# Shaping a minibinder for an HxlR-type protein

The target, a bacterial HTH hxlR-type domain-containing protein: MQSHDCRAVSAILQRIGDKWSVLIIQRLGEGPRRFNEIKRIIGGISQRMLTLTLRNLERDGLVSRTVTPTVPPRVDYALTELGRDLLIPVSALGQWAIQHTPCIEAARARFDASEAAETPQQDRVSAG

The starting design, a 64-residue minibinder: DSSESKKELLELLNSIKNTFFDAIYKLLAKHEDLSPDSADAILAIAELAWSSFEAEFKREYLGQ

Folding the sequences together gives this model.
């Protein structure tokens, strides 16, 4: 049995969960949060998926979970030092993407205007 | 021409990738006590963050 096929399927399933992992890590970079706060801020994540993702992040040492024994119990999630160290390069990618999207769209607009100027319609010029 | 611009953008993309994964590997070296499972999970998260960035870069800048 070739293990690379099993690895590819596993990587695809991991990618689905890991997109929420990136978003959760980014939101916890702003400070500790309770479960319902995380769910509200991220939006579009189901309660089941958030539970599973937080459990995995805690198991892997990226998120800490603190239980205060009130009635009902209060649970707070925060980044560990490892989680904060991962956030740095991940945030740099986000900043790079944000910085370059407007620049490319502006360049596209200038290119489209330049193409229109290179092949102008003659009747449009004489009307003006 | 557009194929030379794509080559330059792909070289930039690869440079960003190397910088990003260099930072990830330095993180793993800093946290020497990680279990192999935790290190694999961090790499999986990093690979997805990279793949999402790469796909967006290609969509926005390379017409994909």
């Amino acid at each position: 049995m070739q293990s690379h096929d099993c690895r590819a399927v596993s990587a695809i399933l991991q990618r689905i969960g890991d997109k929420w992992s990136v978003l959760i890590i980014q939101r916890l970079g702003e400070g500790p949060r309770r479960f319902n706060e995380i769910k509200r801020i991220i939006g579009g994540i189901s309660q089941r998926m958030l539970t599973l993702t937080l459990r995995n992040l805690e198991r892997d040492g990226l998120v800490s979970r603190t239980v205060t024994p009130t009635v009902p119990p209060r649970v707070d999630y925060a980044l560990t030092e490892l989680g904060r160290d991962l956030l740095i390069p991940v945030s740099a990618l986000g900043q790079w993407a944000i910085q370059h999207t407007p620049c490319i769209e502006a360049a596209r607009a200038r290119f489209d205007a330049s193409e229109a100027a290179e092949t102008p319609q003659q009747d449009r010029v004489s009307a003006g | 021409d557009s194929s030379e611009s794509k080559k330059e953008l792909l070289e930039l993309l690869n440079s960003i990738k190397n910088t990003f994964f260099d930072a990830i590997y330095k993180l793993l070296a800093k946290h020497e006590d990680l279990s192999p499972d935790s290190a694999d999970a961090i790499l999986a998260i990093a690979e997805l963050a990279w793949s999402s960035f790469e796909a967006e870069f290609k969509r926005e800048y390379l017409g994909q």

The binder lays two helices across a mostly helical site. The target offers a hydrophobic stretch from L82 through L86, P89, V90 and L93 to W96, with V22 and I25 alongside. Its charged residues here include D18, K19, D60, E81 and D85.

All structures and outcomes here come from computational prediction, not from an assay. Each trial mutates the running best, initially the starting design, and only improvements are carried forward.

## Trial 1

Does binding get worse or better with F to S at position 20 and S to A at position 38? Far worse, the prediction says. The binder's F20 rests on target P89, V90 and L93, and its S38 hydrogen-bonds to the backbone of target D60. Losing either the ring or the hydroxyl could be responsible, and the variant cannot be placed reliably.

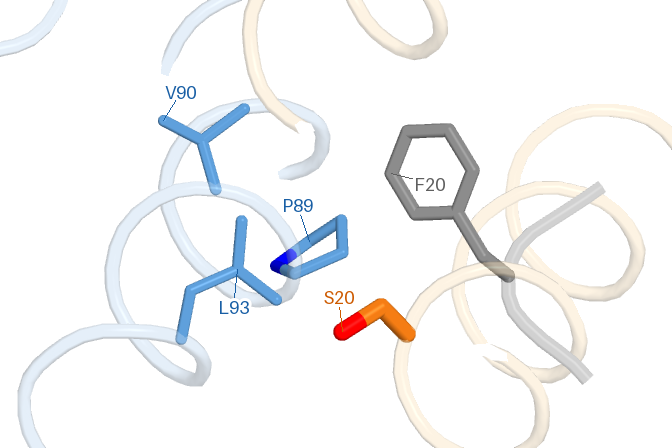
F to S at position 20 beside target P89, V90 and L93, with the old side chain gray, the new one orange and target residues blue. These views use one predicted model apiece and draw its polar contacts as dashes; only those that persist from model to model count as bonds in the text.

## Trial 2

Do I to W at position 45 and R to D at position 59 improve binding? No, predicted binding is much worse, with no dependable pose. The binder's I45 sits against target S21, I25 and L86, whereas its R59 has no lasting contact. Crowding by tryptophan is the likelier cause, though neither mutation is tested alone.

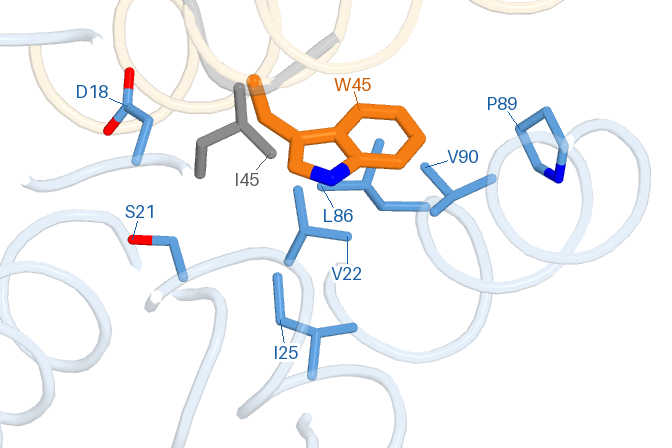
I to W at position 45, laid onto the earlier pose, with target S21, V22, I25 and L86.

## Trial 3

How do H to F at position 31 and F to R at position 53 look? Very poor: modelled binding deteriorates sharply, and the placement becomes uncertain. Phenylalanine cannot replace the histidine's hydrogen bond to target D85, and arginine brings a charge where a ring lay against target L93 and W96. Either could hurt.

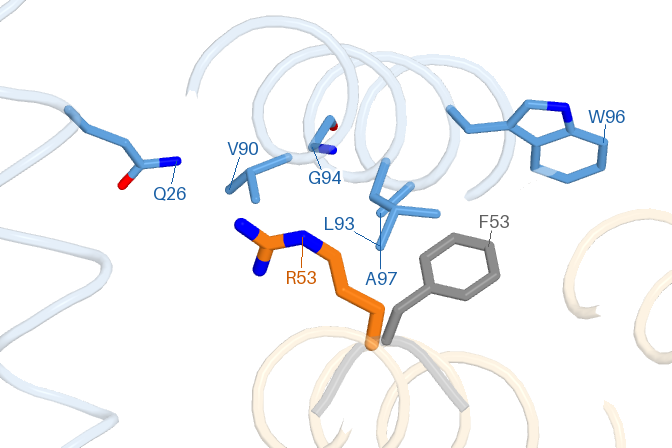
F to R at position 53, laid onto the earlier pose, with target V90, L93 and W96.

## Trial 4

Consider L to F at position 27, H to N at 31, A to R at 44 and A to V at 49. Are they worth making? Probably not; binding is predicted to fall steeply. In the running best, L27 and H31 both touch target L82 and D85, A44 grazes target D18, and A49 meets target V90. Three side chains grow, so crowding is plausible, but there is no trustworthy pose to confirm it.

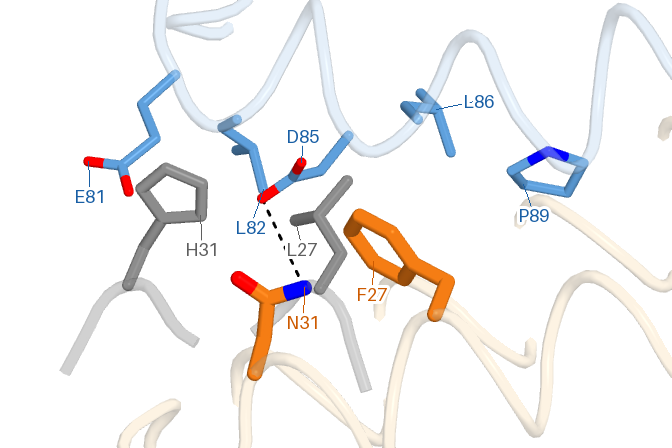
L to F at position 27 and H to N at 31, with target E81, L82, D85 and L86.

## Trial 5

Is binding worse or better with F to V at position 20, I to D at 45, A to L at 49 and W to V at 50? Much worse, as computed. All four original residues touch the target's hydrophobic stretch between L86 and L93. Removing two rings, adding a charge and enlarging an alanine probably spoil that fit, and no clear binding mode remains.

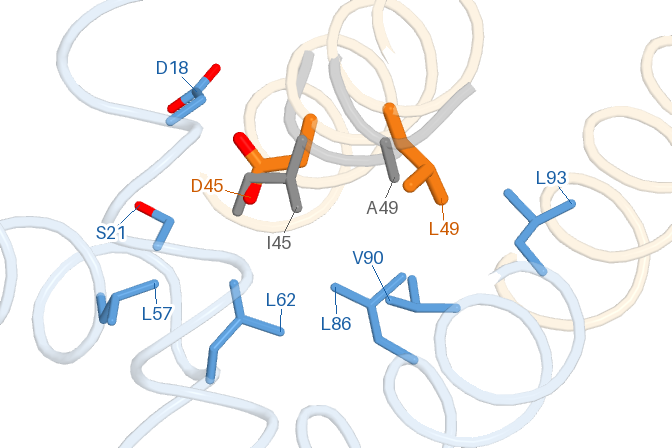
I to D at position 45 and A to L at 49, laid onto the earlier pose, with target S21, L86, V90 and L93.

## Trial 6

Do F to H at position 20, K to R at 30, I to M at 42 and F to M at 53 strengthen binding? No, it is predicted to weaken greatly. Both phenylalanines contact target L93, the lysine forms salt bridges with target E81 and D85, and the isoleucine meets target L62 and L82. Replacing the hydrophobic rings is a reasonable suspect, but the complex is too uncertain to tell.

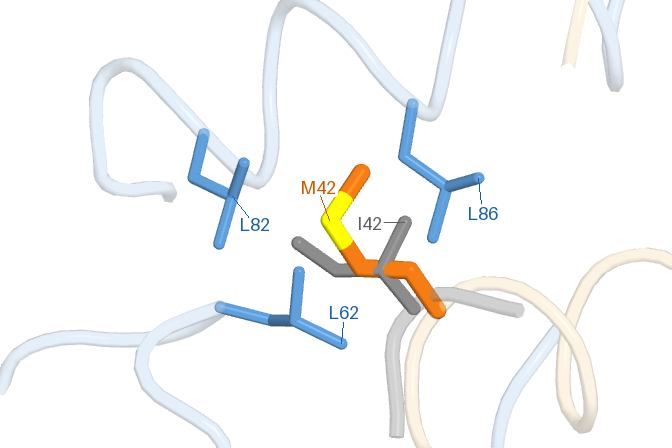
I to M at position 42, with target L62, L82 and L86.

## Trial 7

What is the outlook for L to K at position 27, D to H at 37, I to M at 42 and Y to L at 61? Poor; computed binding drops a long way, without a settled pose. Lysine puts a charge where leucine lay on target L82, D85 and L86, which may be costly. The other positions, which lie by target D60, L62 and I104 respectively, could also contribute.

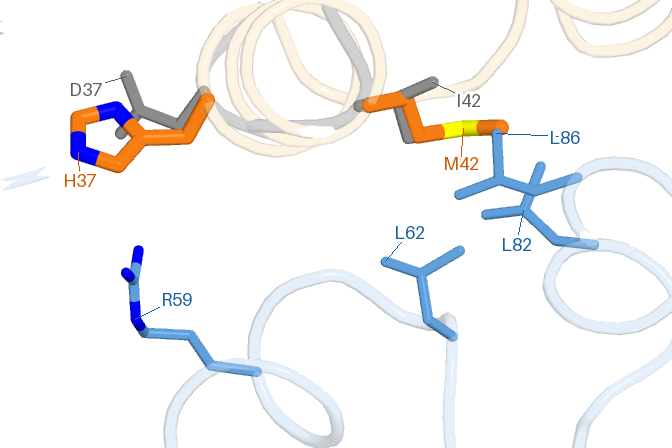
I to M at position 42 and D to H at 37, laid onto the earlier pose, with target R59, L62, L82 and L86.

## Trial 8

Is A to I at position 41 worth making? Probably not; a large loss of binding is predicted. The alanine sits against target D60, and the variant has no reliable placement. A branched, oily side chain probably finds too little room beside that aspartate.

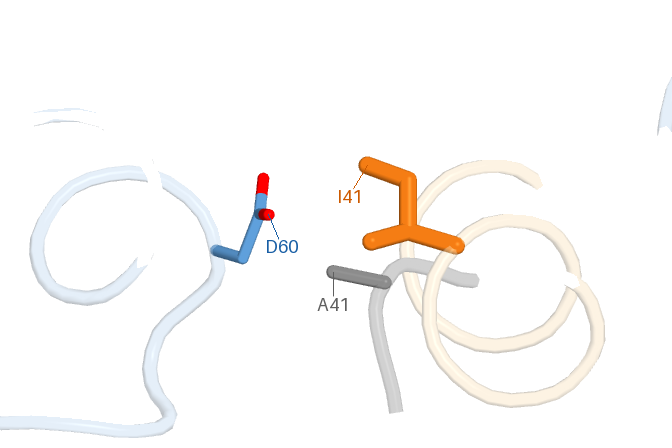
A to I at position 41, with target D60.

## Trial 9

Does binding get worse or better with Y to F at position 61? Most likely neither, by prediction. The tyrosine leans on target I104, while the phenylalanine leans on target W96. One hydrophobic contact seems to substitute for another, and the running best keeps its tyrosine.

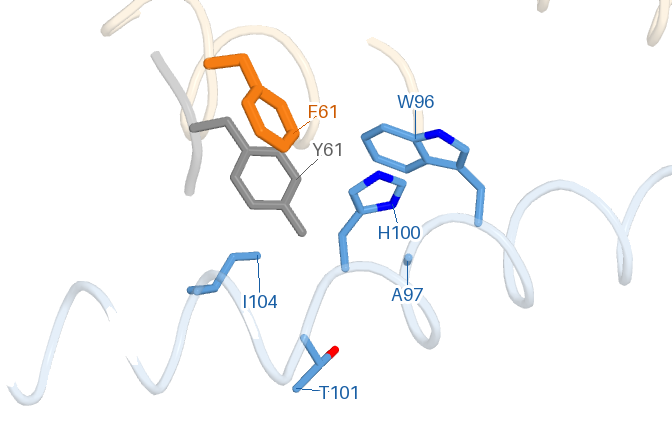
Y to F at position 61, with target W96, H100 and I104.

## Trial 10

Do L to V at position 34 and A to G at position 49 help? No, modelled binding is far worse. Valine keeps the contact with target L82, but glycine gives up target V90 and only brushes L93. The binder's A41 also leaves target D60, and its S38 hydrogen-bonds to that aspartate without reaching the backbone any longer. The smaller side chains may let the second helix shift.

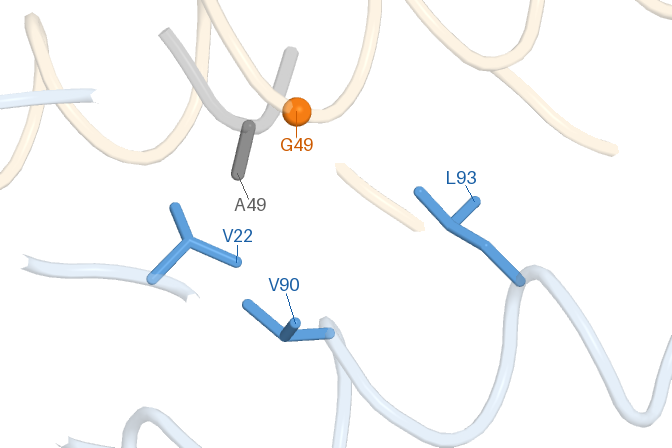
A to G at position 49, with target V22, V90 and L93.

## Trial 11

How does L to D at position 48 look? Unremarkable, with predicted binding about the same. Leucine touches target R15, D18 and K19; aspartate loses the first but adds a hydrogen bond to the backbone of target K19. This polar edge apparently has no need for a large hydrophobic partner. The mutation is not kept.

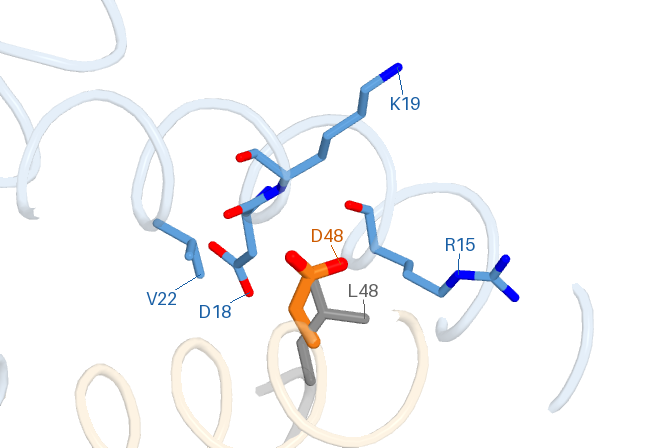
L to D at position 48, with target R15, D18 and K19.

## Trial 12

Is I to V at position 42 worthwhile? Probably, yes: a gain in binding is predicted. Isoleucine reaches target L62 and L82, while valine, one carbon smaller, touches only L82. Losing a contact does not explain a gain, although the helix may seat more comfortably. This variant becomes the running best.

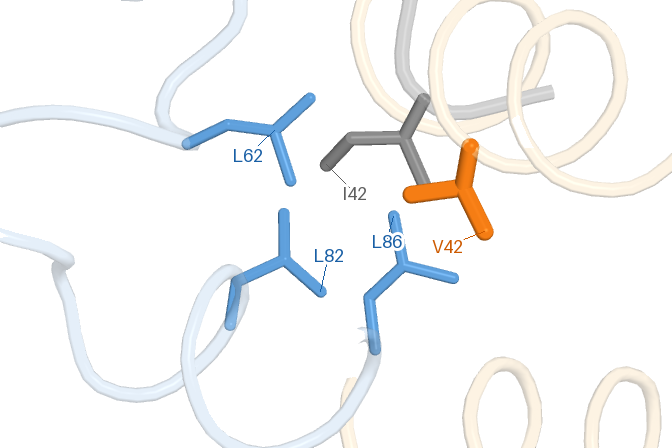
I to V at position 42, with target L62, L82 and L86.

## Trial 13

Which way does binding move with I to M at position 24? Down, according to the prediction. Methionine keeps target P89 and adds L86. Elsewhere, binder L12 gains target H100, while binder I45 loses target I25. The longer side chain may tilt the binder, so that the new contacts cost a more useful one.

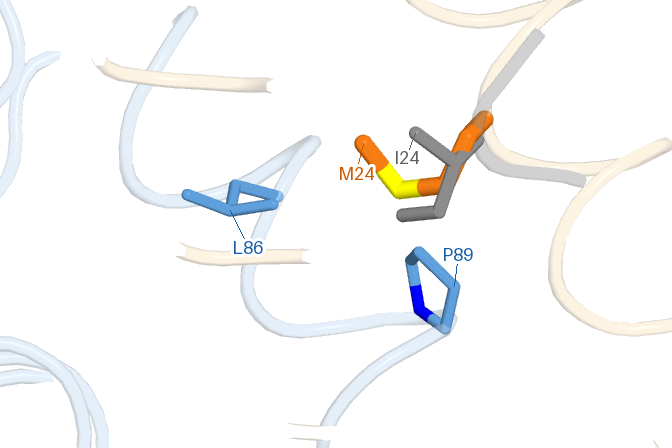
I to M at position 24, with target L86 and P89.

## Trial 14

Do L to M at position 9 and F to D at position 53 tighten binding? No, it is computed to be much weaker. Position 9 has no stable contact either way. Aspartate loses the ring's contact with target W96 and merely skims L93 and G94, a likely cause of the drop. New contacts from binder A49 to target V22 and binder Y61 to target R108 do not compensate.

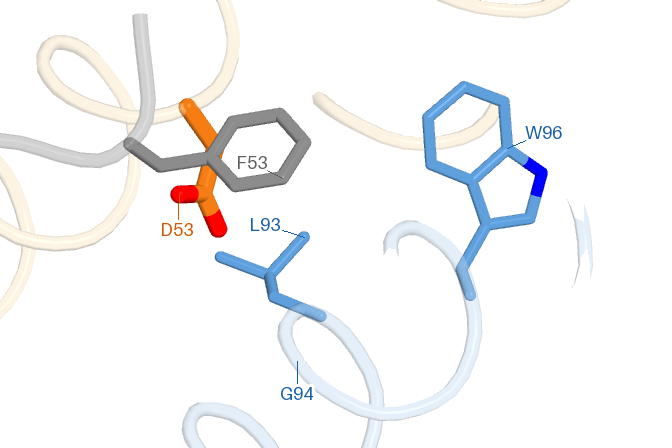
F to D at position 53, with target L93, G94 and W96.

## Trial 15

How do S to E at position 2, E to M at 8, S to A at 38 and F to T at 53 look? Poor; predicted binding declines. Position 2 loses a faint touch on target F111, and methionine picks up target A107. More important, perhaps, alanine cannot form the serine's hydrogen bond to target D60, and threonine holds target L93 but misses W96.

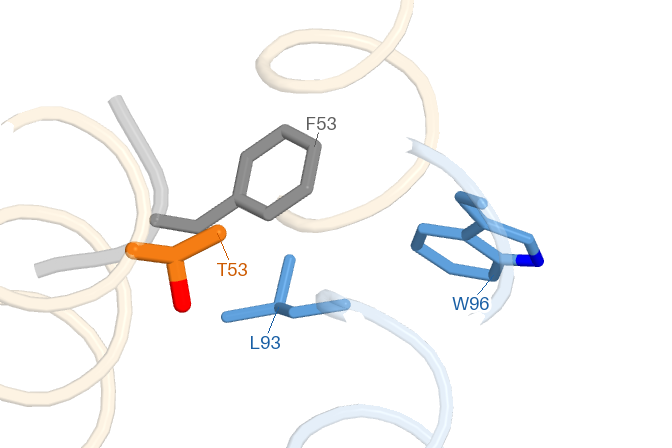
F to T at position 53, with target L93 and W96.

## Trial 16

Are L to R at position 9 and E to D at position 60 worth making? Probably, yes; binding is expected to improve. Position 9 has no consistent target contact before or after, and position 60 only loses a light touch on target R108. The contacts leave this gain unexplained. Both mutations join V42 in the running best.

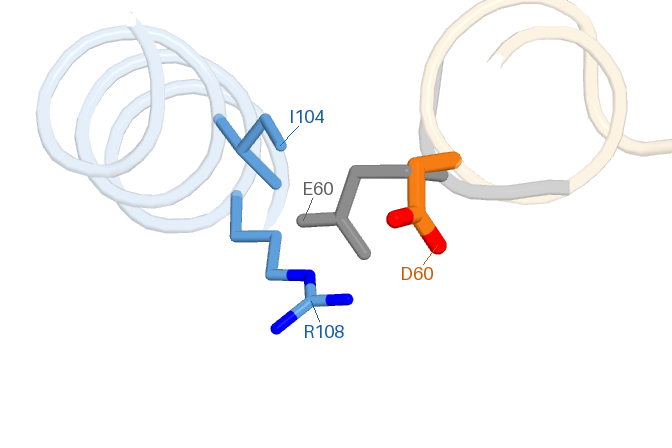
E to D at position 60, with the old binder laid onto the new pose beside target I104 and R108.

## Trial 17

Is binding worse or better with E to A at position 11, D to Q at 37, L to A at 48 and Y to F at 61? Better, as modelled, and all four are kept. Position 11 still lacks a steady contact, 37 still grazes target D60, and 48 still meets target D18 and K19. Position 61 retains target W96 but loses I104 and a hydrogen bond to the backbone of target H100.

The binder's A49 now reaches target V22, perhaps because its smaller neighbour allows a closer approach. No single mutation can be credited.

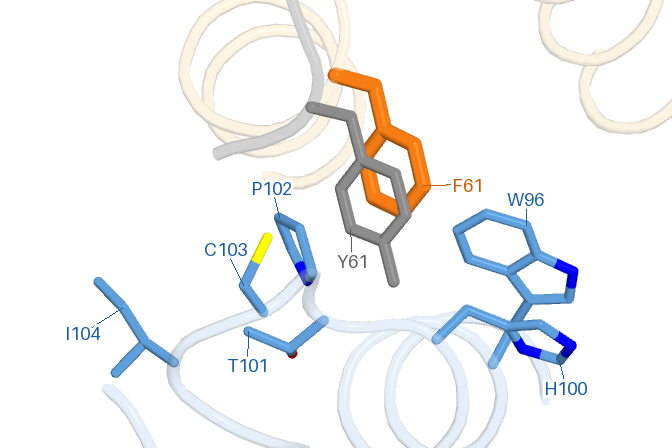
Y to F at position 61, with target W96, H100 and I104.

## Trial 18

Does I to H at position 45 make binding better? No, it is predicted to be far worse. Isoleucine nestles among target S21, V22, I25 and L86, whereas histidine hydrogen-bonds to target D60 and touches L62. Binder A48 also loses target K19, and binder A49 loses target V22. The new bond apparently cannot repay the lost hydrophobic packing.

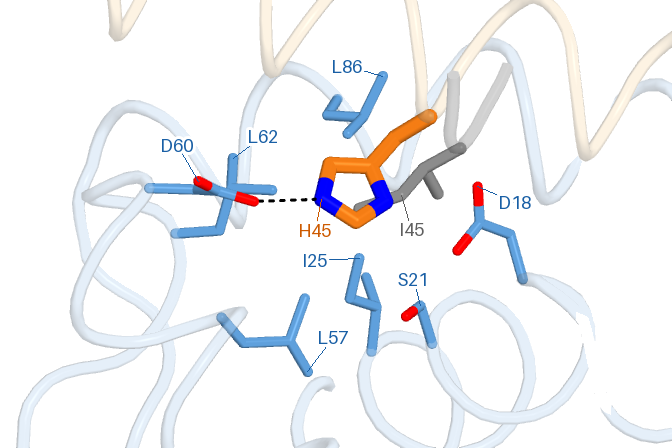
I to H at position 45, with target S21, I25, D60, L62 and L86.

## What this target wants

The overall best comes from trial 17 and is predicted to bind far better than the start. It carries R9, A11, Q37, V42, A48, D60 and F61.

Its sequence: DSSESKKERLALLNSIKNTFFDAIYKLLAKHEDLSPQSADAVLAIAEAAWSSFEAEFKRDFLGQ

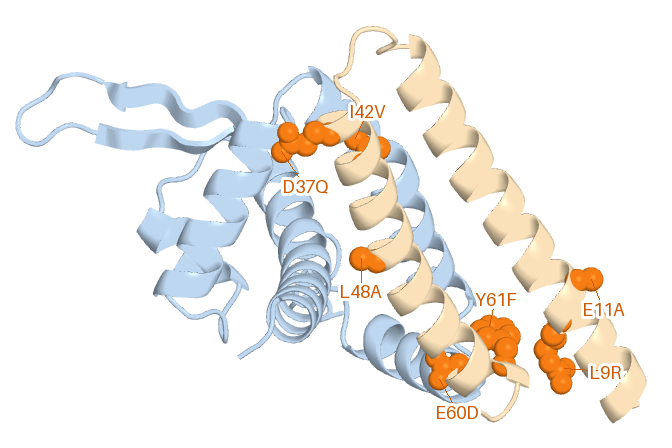
The final complex, with the target pale blue, the binder pale orange and side chains that differ from the start as orange spheres.

The predictions favor a continuous hydrophobic face on the binder: F20, I24 and L27 over target L86 to L93, I45 against target V22, I25 and L86, and F53 across target L93 and W96. The evidence is most direct for the two isoleucines, each changed alone. Every variant replacing F20, L27 or F53 also fares worse, though always with other mutations present. Binder L12, I16, F57 and F61 complete the cover of target W96.

Where the second helix meets the target, the predictions favor compact side chains: alanine at 41, valine at 42 and, less certainly, alanine at 49. Position 48 is more forgiving, accepting leucine, aspartate or alanine. The best design also keeps its polar links, from K30 to target E81 and D85, from H31 to target D85, and from S38 to the backbone of target D60.

The predictions argue against polar or charged residues on the hydrophobic face, against extra bulk at position 41, and against gaining a new contact at the expense of the packing around I45.